Student: How can a nanobody grip a site where greasy tryptophans lie among charged side chains and backbone groups that would otherwise bond to water? The target is a DUF3892 domain-containing protein from Crossiella: MEVRITHIHLSGGETYRHIQSVRWQNADNSSEWDTDSTATMVGRLRRGWRVFVWSGWSKVEVVAVGGRYLSTETGGQLSQELLKLPRF

The starting nanobody, numbered sequentially along its chain, is: DVQLVESGGGLVQPGGSLRLSCAASGFTVSDYLMGWFRQAPGKEREFIGTIGSDGDYKWYAVSEKGRFTISRDNSKNTLYLQMNSLRPEDTAVYYCARRDFFRGLGSKTYWGQGTLVTVSS

Folding the sequences together gives this model.
């Protein structure tokens, strides 16, 4: 399954560790969308889902950090692209 | 067929403002990642900024630092670039673009024909 995270919900702060849930849509069908907790999305990544965000003109892959948190990776390095997304 | 037609270019004095339009046909602009680029004489095409399908996502190249604003009017299927505090180095042909991401590694960009902006004292 390939999906794009479009929005984030933060709780308790403004760092990647404070992402409580995400809104996502199917990469091939934007009418298929849902909201999942961070824990659920980490579980989906573990099960082989490919999860992306848009960063400027590119797409960037979302990864699990410490098996607990969502972040992004650019060129093999962690980045903070999720924090640039609109809130819900 | 996908078409993008830029308009609104022209001659403007330094410090002035100009709003460019990109009329789209063959698709709905709110469904895609849309962006603005420019190409100065003898230079490579340069990314200015983008607006996402959800309307809340906007991203600007660091070089534009608050002088340019991207917006759209879904009822007119039209993308806009508001340019303020223009400088001679902003002289370029301005292009709007649509980005398609395919599953896996593929992507495609659709380009407009461009509109010329000249900033001259």
């Amino acid at each position: 399954m390939e999906v794009r995270i479009t929005h984030i919900h933060l709780s308790g702060g403004e760092t990647y560790r404070h992402i409580q849930s995400v809104r996502w849509q199917n990469a091939d069908n934007s009418s298929e969308w849902d909201t999942d907790s961070t824990a659920t999305m980490v579980g989906r990544l573990r099960r082989g889902w490919r999860v992306f965000v848009w960063s400027g003109w590119s797409k960037v892959e979302v990864v699990a950090v410490g098996g607990r948190y969502l972040s992004t990776e650019t060129g093999g390095q962690l980045s903070q692209e999720l924090l640039k997304l609109p809130r819900f | 067929d996908v078409q993008l037609v830029e308009s609104g270019g022209g001659l403007v004095q330094p410090g002035g403002s100009l709003r460019l339009s990109c009329a789209a046909s063959g698709f709905t602009v709110s469904d895609y990642l849309m962006g603005w680029f420019r190409q100065a004489p003898g230079k490579e095409r340069e990314f200015i900024g983008t607006i996402g399908s959800d309307g809340d996502y906007k991203w600007y190249a660091v070089s534009e630092k608050g002088r340019f604003t991207i917006s759209r009017d879904n009822s007119k299927n039209t993308l806009y670039l508001q340019m303020n505090s223009l400088r001679p180095e902003d002289t370029a042909v301005y292009y709007c673009a649509r980005r398609d991401f395919f599953r896996g590694l593929g992507s495609k960009t659709y380009w407009g024909q461009g509109t010329l902006v000249t900033v001259s004292s």

Tutor: It has to cover the rings while offering partners to the polar groups it buries. Every structure and outcome here comes from computation rather than experiment.

Student: What does L33W/G52M/G104K do? Binder L33 rests on target W54 and W57, G52 grazes W54, and G104 makes backbone hydrogen bonds to target E2 and K59.

Tutor: It brings a large predicted loss, with no reliable pose. All three side chains grow, so crowding is plausible.

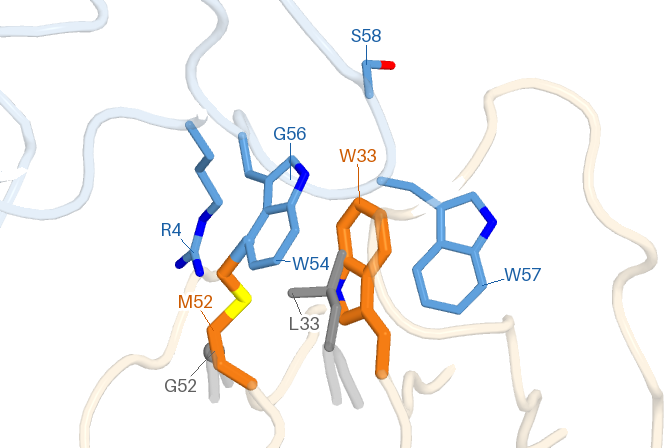
L33W/G52M near target R4, W54, G56, W57 and S58, with old side chains gray, new ones orange and target residues blue. Each close-up shows one of several predicted models, with close polar atoms joined by dashes; some don't hold up in repeat predictions, and the text doesn't count them.

Student: And G35Y/D56Q/F101L? G35 grazes target W57, D56 meets target P86, and F101 lies against target W54, S58 and K59.

Tutor: The variant ranks far lower and cannot be placed confidently. Tyrosine may not fit where glycine sat.

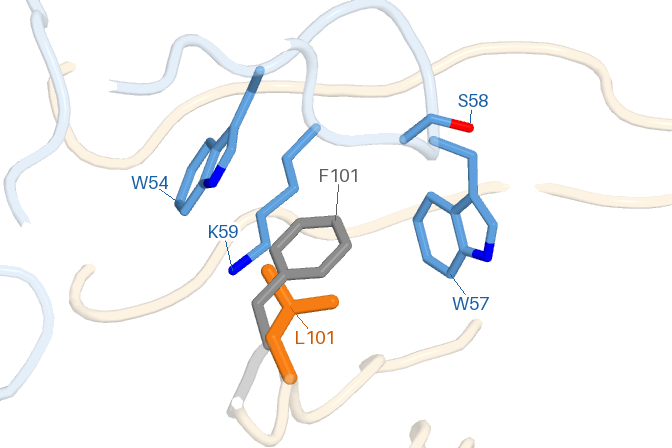
F101L overlaid on the earlier pose, near target W54, W57, S58 and K59.

Student: S53E/R98Y/R99W changes a serine hydrogen-bonded to target R4 and two CDR3 arginines beside target W57, R99 making the fuller contact.

Tutor: Predicted affinity is much lower, and the pose is uncertain. Glutamate should suit R4, so the new rings may be the problem.

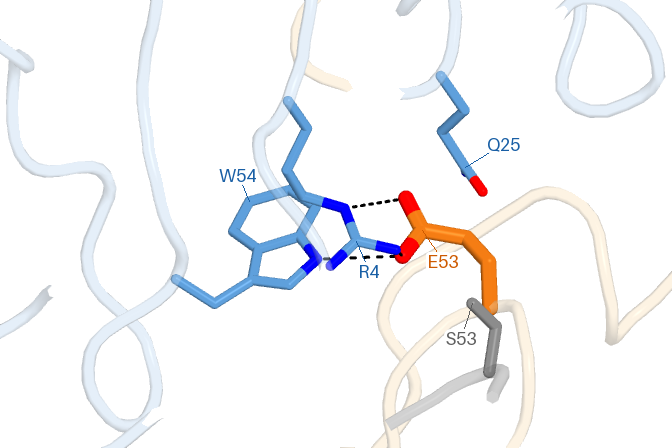
S53E near target R4, Q25 and W54.

Student: What about L33F/G52L/R98V, at positions bordering the target's W54 and W57?

Tutor: It ranks far lower, without a dependable pose. Enlarging binder positions 33 and 52 together again suggests limited room.

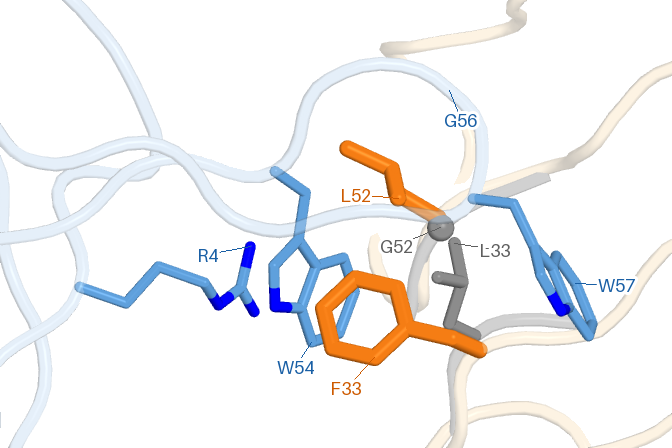
L33F/G52L overlaid on the earlier pose, near target R4, W54, G56 and W57.

Student: L33Y/S53V/D54H replaces that same leucine, the serine bonded to target R4, and an aspartate skimming target T6 and H7.

Tutor: That is a predicted loss, with the pose unresolved. An aromatic ring at 33 may be too bulky, though it is never tested alone.

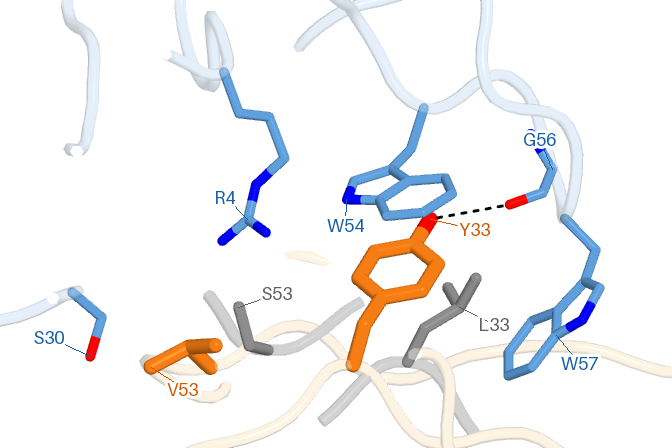
L33Y/S53V near target R4, S30, W54, G56 and W57.

Student: And A97R/R99Y? Both original CDR3 residues press against target W57.

Tutor: The pair is predicted to be very harmful. No trustworthy pose emerges; perhaps the new residues obstruct the space that receives W57.

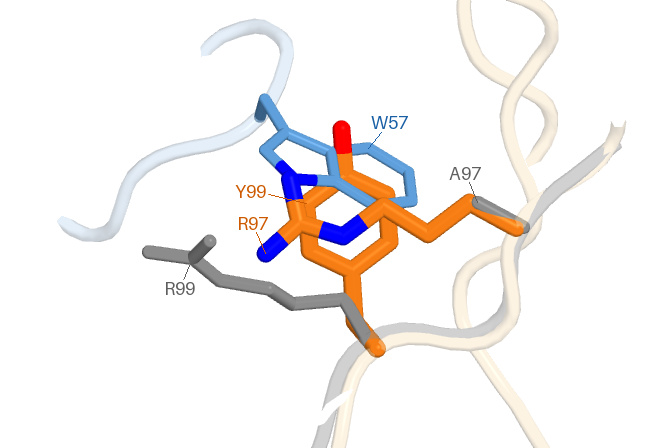
A97R/R99Y overlaid on the earlier pose, near target W57.

Student: How about L33M/M34I/D56W? L33 touches both target tryptophans, M34 only skims W57, and D56 meets target P86.

Tutor: It ranks about level, so the starting design remains our template. Flexible M33 keeps both tryptophan contacts. Binder W56 reaches target L85, P86 and R87 and bonds to the L85 backbone, but losses elsewhere, including the bond to R4, may offset this.

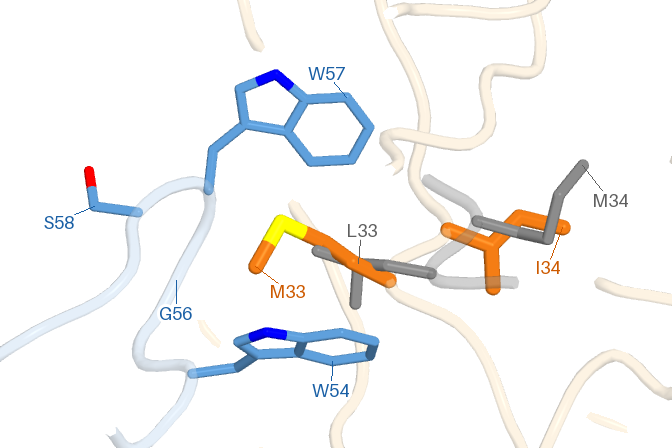
L33M/M34I near target W54, G56, W57 and S58.

Student: What of Y57F/R98L/F101G? Binder Y57 bonds to the backbone of target W54 and G56 and touches W54 and L85. R98 skims W57, while F101 covers W54, S58 and K59.

Tutor: The set is predicted to be harmless, but is not kept. F57 retains only W54, and G101 has no steady contact. Possibly in compensation, binder D31 forms a salt bridge with target R4, and both D31 and binder F102 reach W54.

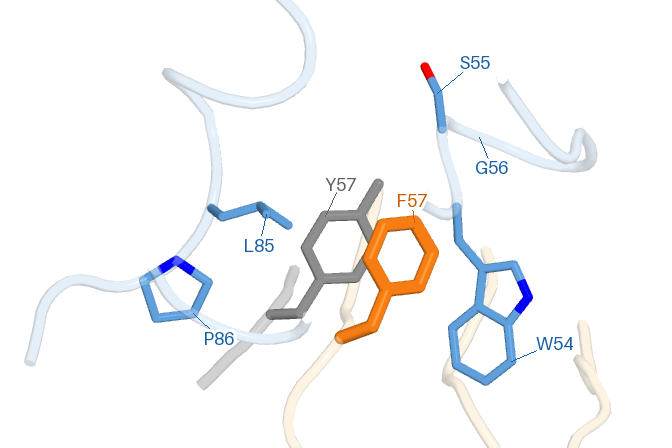
Y57F near target W54, S55, G56, L85 and P86.

Student: R99E/F101N/R103Y alters CDR3 residues that touch target W57, cover W54 and form a salt bridge with D28, respectively.

Tutor: A large predicted loss follows, with no credible pose. Giving up ring packing and a charge pair together could explain it.

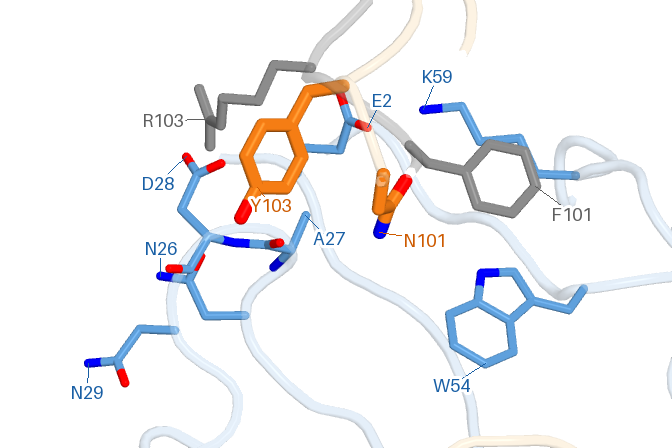
F101N/R103Y overlaid on the earlier pose, near target E2, N26, A27, D28, N29, W54 and K59.

Student: And T50L/S53N/R99K? T50 touches target G56 and W57, S53 bonds to R4, and R99 lies along W57.

Tutor: This variant ranks higher and becomes the template. L50 and N53 keep those contacts, K99 adds a bond to the W57 backbone, and binder T109 engages W57 while framework F47 lets go. A better fit around W57 seems likely, but no mutation earns sole credit.

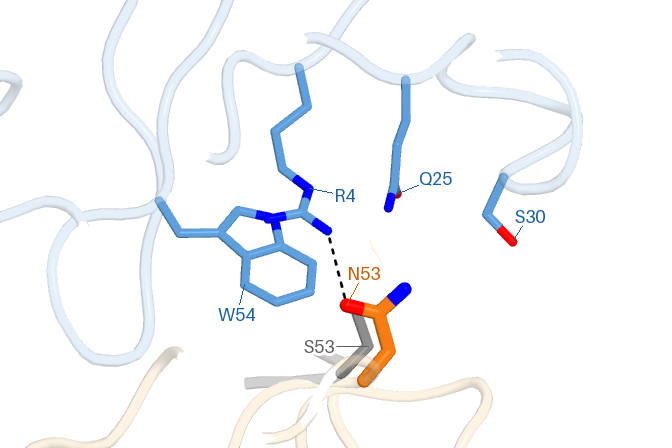
S53N near target R4, Q25, S30 and W54.

Student: G104T/L105Y replaces the glycine bonded to target E2 and K59, and a leucine brushing target F52 and K59.

Tutor: Predicted affinity is lower. Y105 meets F52 and bonds to target E61, but T104 loses the E2 bond. A side chain at 104 may hinder the backbone's close approach.

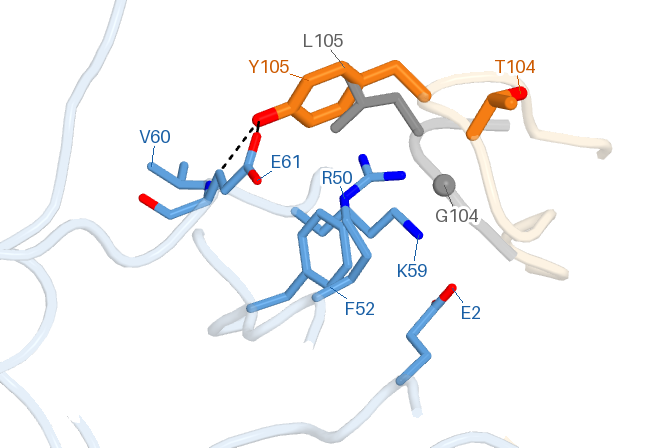
G104T/L105Y near target E2, R50, F52, K59, V60 and E61.

Student: What about M34D/F102W/R103S? M34 skims target W57, F102 makes a backbone bond to K59, and R103 touches E2 and pairs with D28.

Tutor: It is a predicted gain and is carried forward. D34 and W102 keep their predecessors' contacts, while S103 gives up the salt bridge and T109 its hydrogen bond. Binder D31 now pairs with target R4, which may help, but the contacts at the mutated positions do not explain the gain.

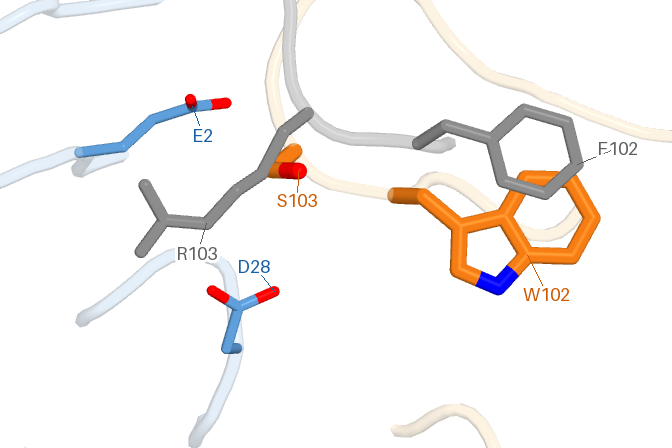
F102W/R103S with target E2 and D28.

Student: And Y32V/Y57R/F101W? All three originals border target W54, Y32 only lightly, and Y57 also bonds to the target backbone.

Tutor: The variant ranks far lower, leaving no reliable pose. Arginine may replace the ring at 57 poorly, or tryptophan may crowd position 101.

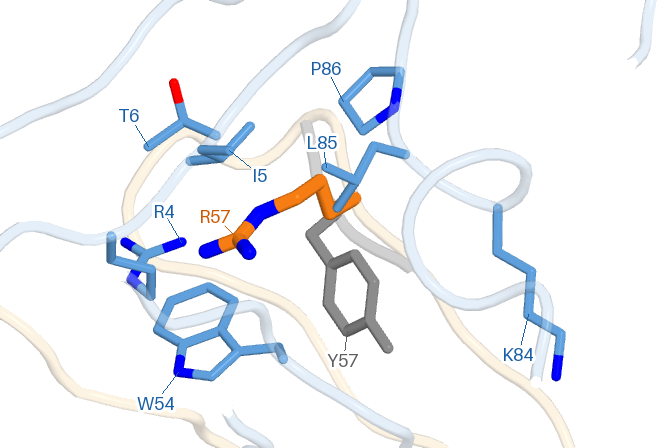
Y57R overlaid on the earlier pose, near target R4, I5, T6, W54, K84, L85 and P86.

Student: N53S/K99R/S103R restores three starting residues. In the template, N53 grazes target R4 and W54, K99 bonds to W57, and S103 hardly reaches E2 and D28.

Tutor: Predicted affinity is about unchanged, and the template stays. S53 skims W54, R99 keeps the backbone bond, and R103 pairs with both acids. Either long, positive side chain apparently serves at 99, and extra salt bridges do not guarantee a gain.

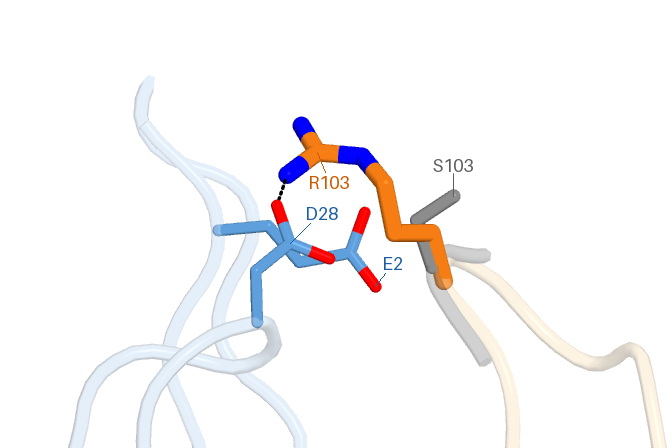
S103R near target E2 and D28.

Student: What about D56S/S103R? Binder D56 now bonds to target H7 and touches P86, while S103 still skims the two acids.

Tutor: That ranks higher and becomes the template. R103 touches E2 and pairs with D28, while S56 hardly contacts the target. Since the previous variant restored R103 without a net gain, removing the aspartate may contribute, though neither mutation is isolated.

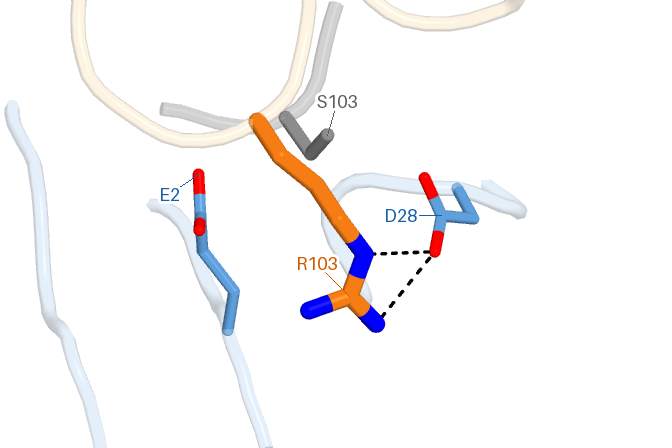
S103R beside target E2 and D28.

Student: And G104S/L105G/T109A? G104 bonds to target E2 and K59, L105 now rests on F52 and K59, and T109 grazes W57.

Tutor: It is predicted to be harmful. G105 and A109 lose contact, and both S104 and W102 lose their backbone bonds to K59. A new salt bridge from binder D31 to K59 apparently cannot compensate.

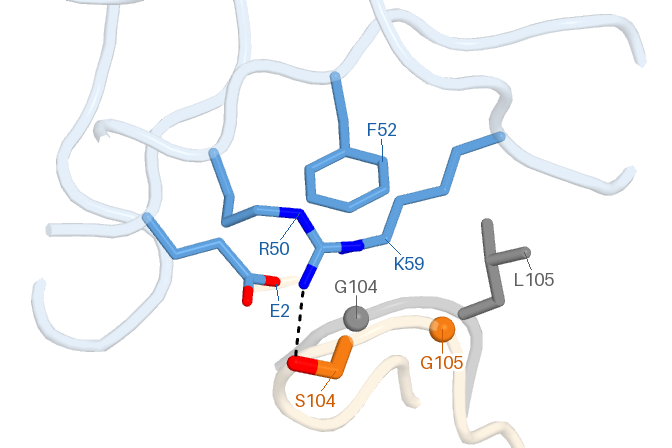
G104S/L105G near target E2, R50, F52 and K59.

Student: Y32M/N53S/G104L changes that glycine too, plus two residues lightly touching target W54, with N53 also near R4, Q25 and S30.

Tutor: The predicted loss is large. M32 and S53 still skim W54, but L104 has no steady contact, W102 loses its K59 bond, and L105 leaves F52. Leucine probably displaces this stretch of CDR3, consistent with every variant lacking G104 ranking lower.

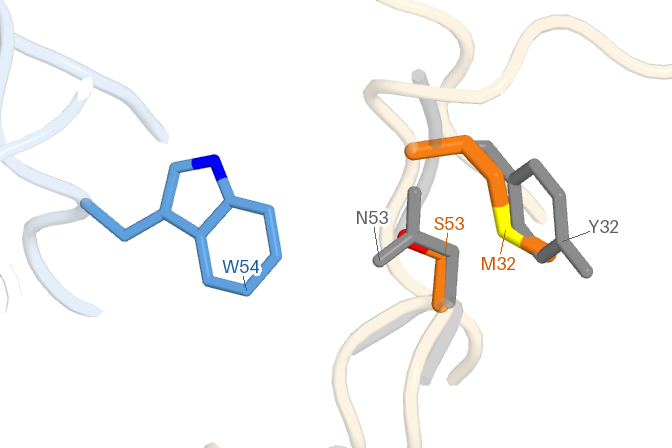
Y32M/N53S near target W54, with the old binder overlaid on the new pose.

Student: Which design ranks best overall?

Tutor: The one carrying M34D/T50L/S53N/D56S/R99K/F102W, which ranks far above the start and has a confidently predicted interface: DVQLVESGGGLVQPGGSLRLSCAASGFTVSDYLDGWFRQAPGKEREFIGLIGNDGSYKWYAVSEKGRFTISRDNSKNTLYLQMNSLRPEDTAVYYCARKDFWRGLGSKTYWGQGTLVTVSS

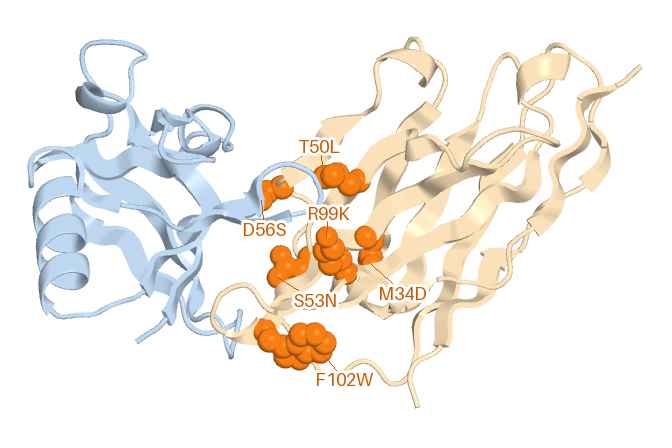
The final complex, with the target pale blue, the binder pale orange and side chains that differ from the start as orange spheres.

Student: So what does this target want from a binder?

Tutor: The predictions favor enclosing target W57 with aliphatic residues at binder positions 33 and 50, framework F37, small A97, and lysine or arginine at 99. Binder Y57 and F101 cover target W54, although one variant tolerates losing both the hydroxyl at 57 and the ring at 101.

They also favor backbone bonds from binder 102 and 104 to target K59, and from 104 to E2, with glycine at 104 and L105 against target F52. Around this core, binder D31 and R103 complement target R4 and D28.

They disfavor aromatics at 33 or 99, bulk at 35, 52 or 97, and replacing G104, though each warning rests on variants with several mutations.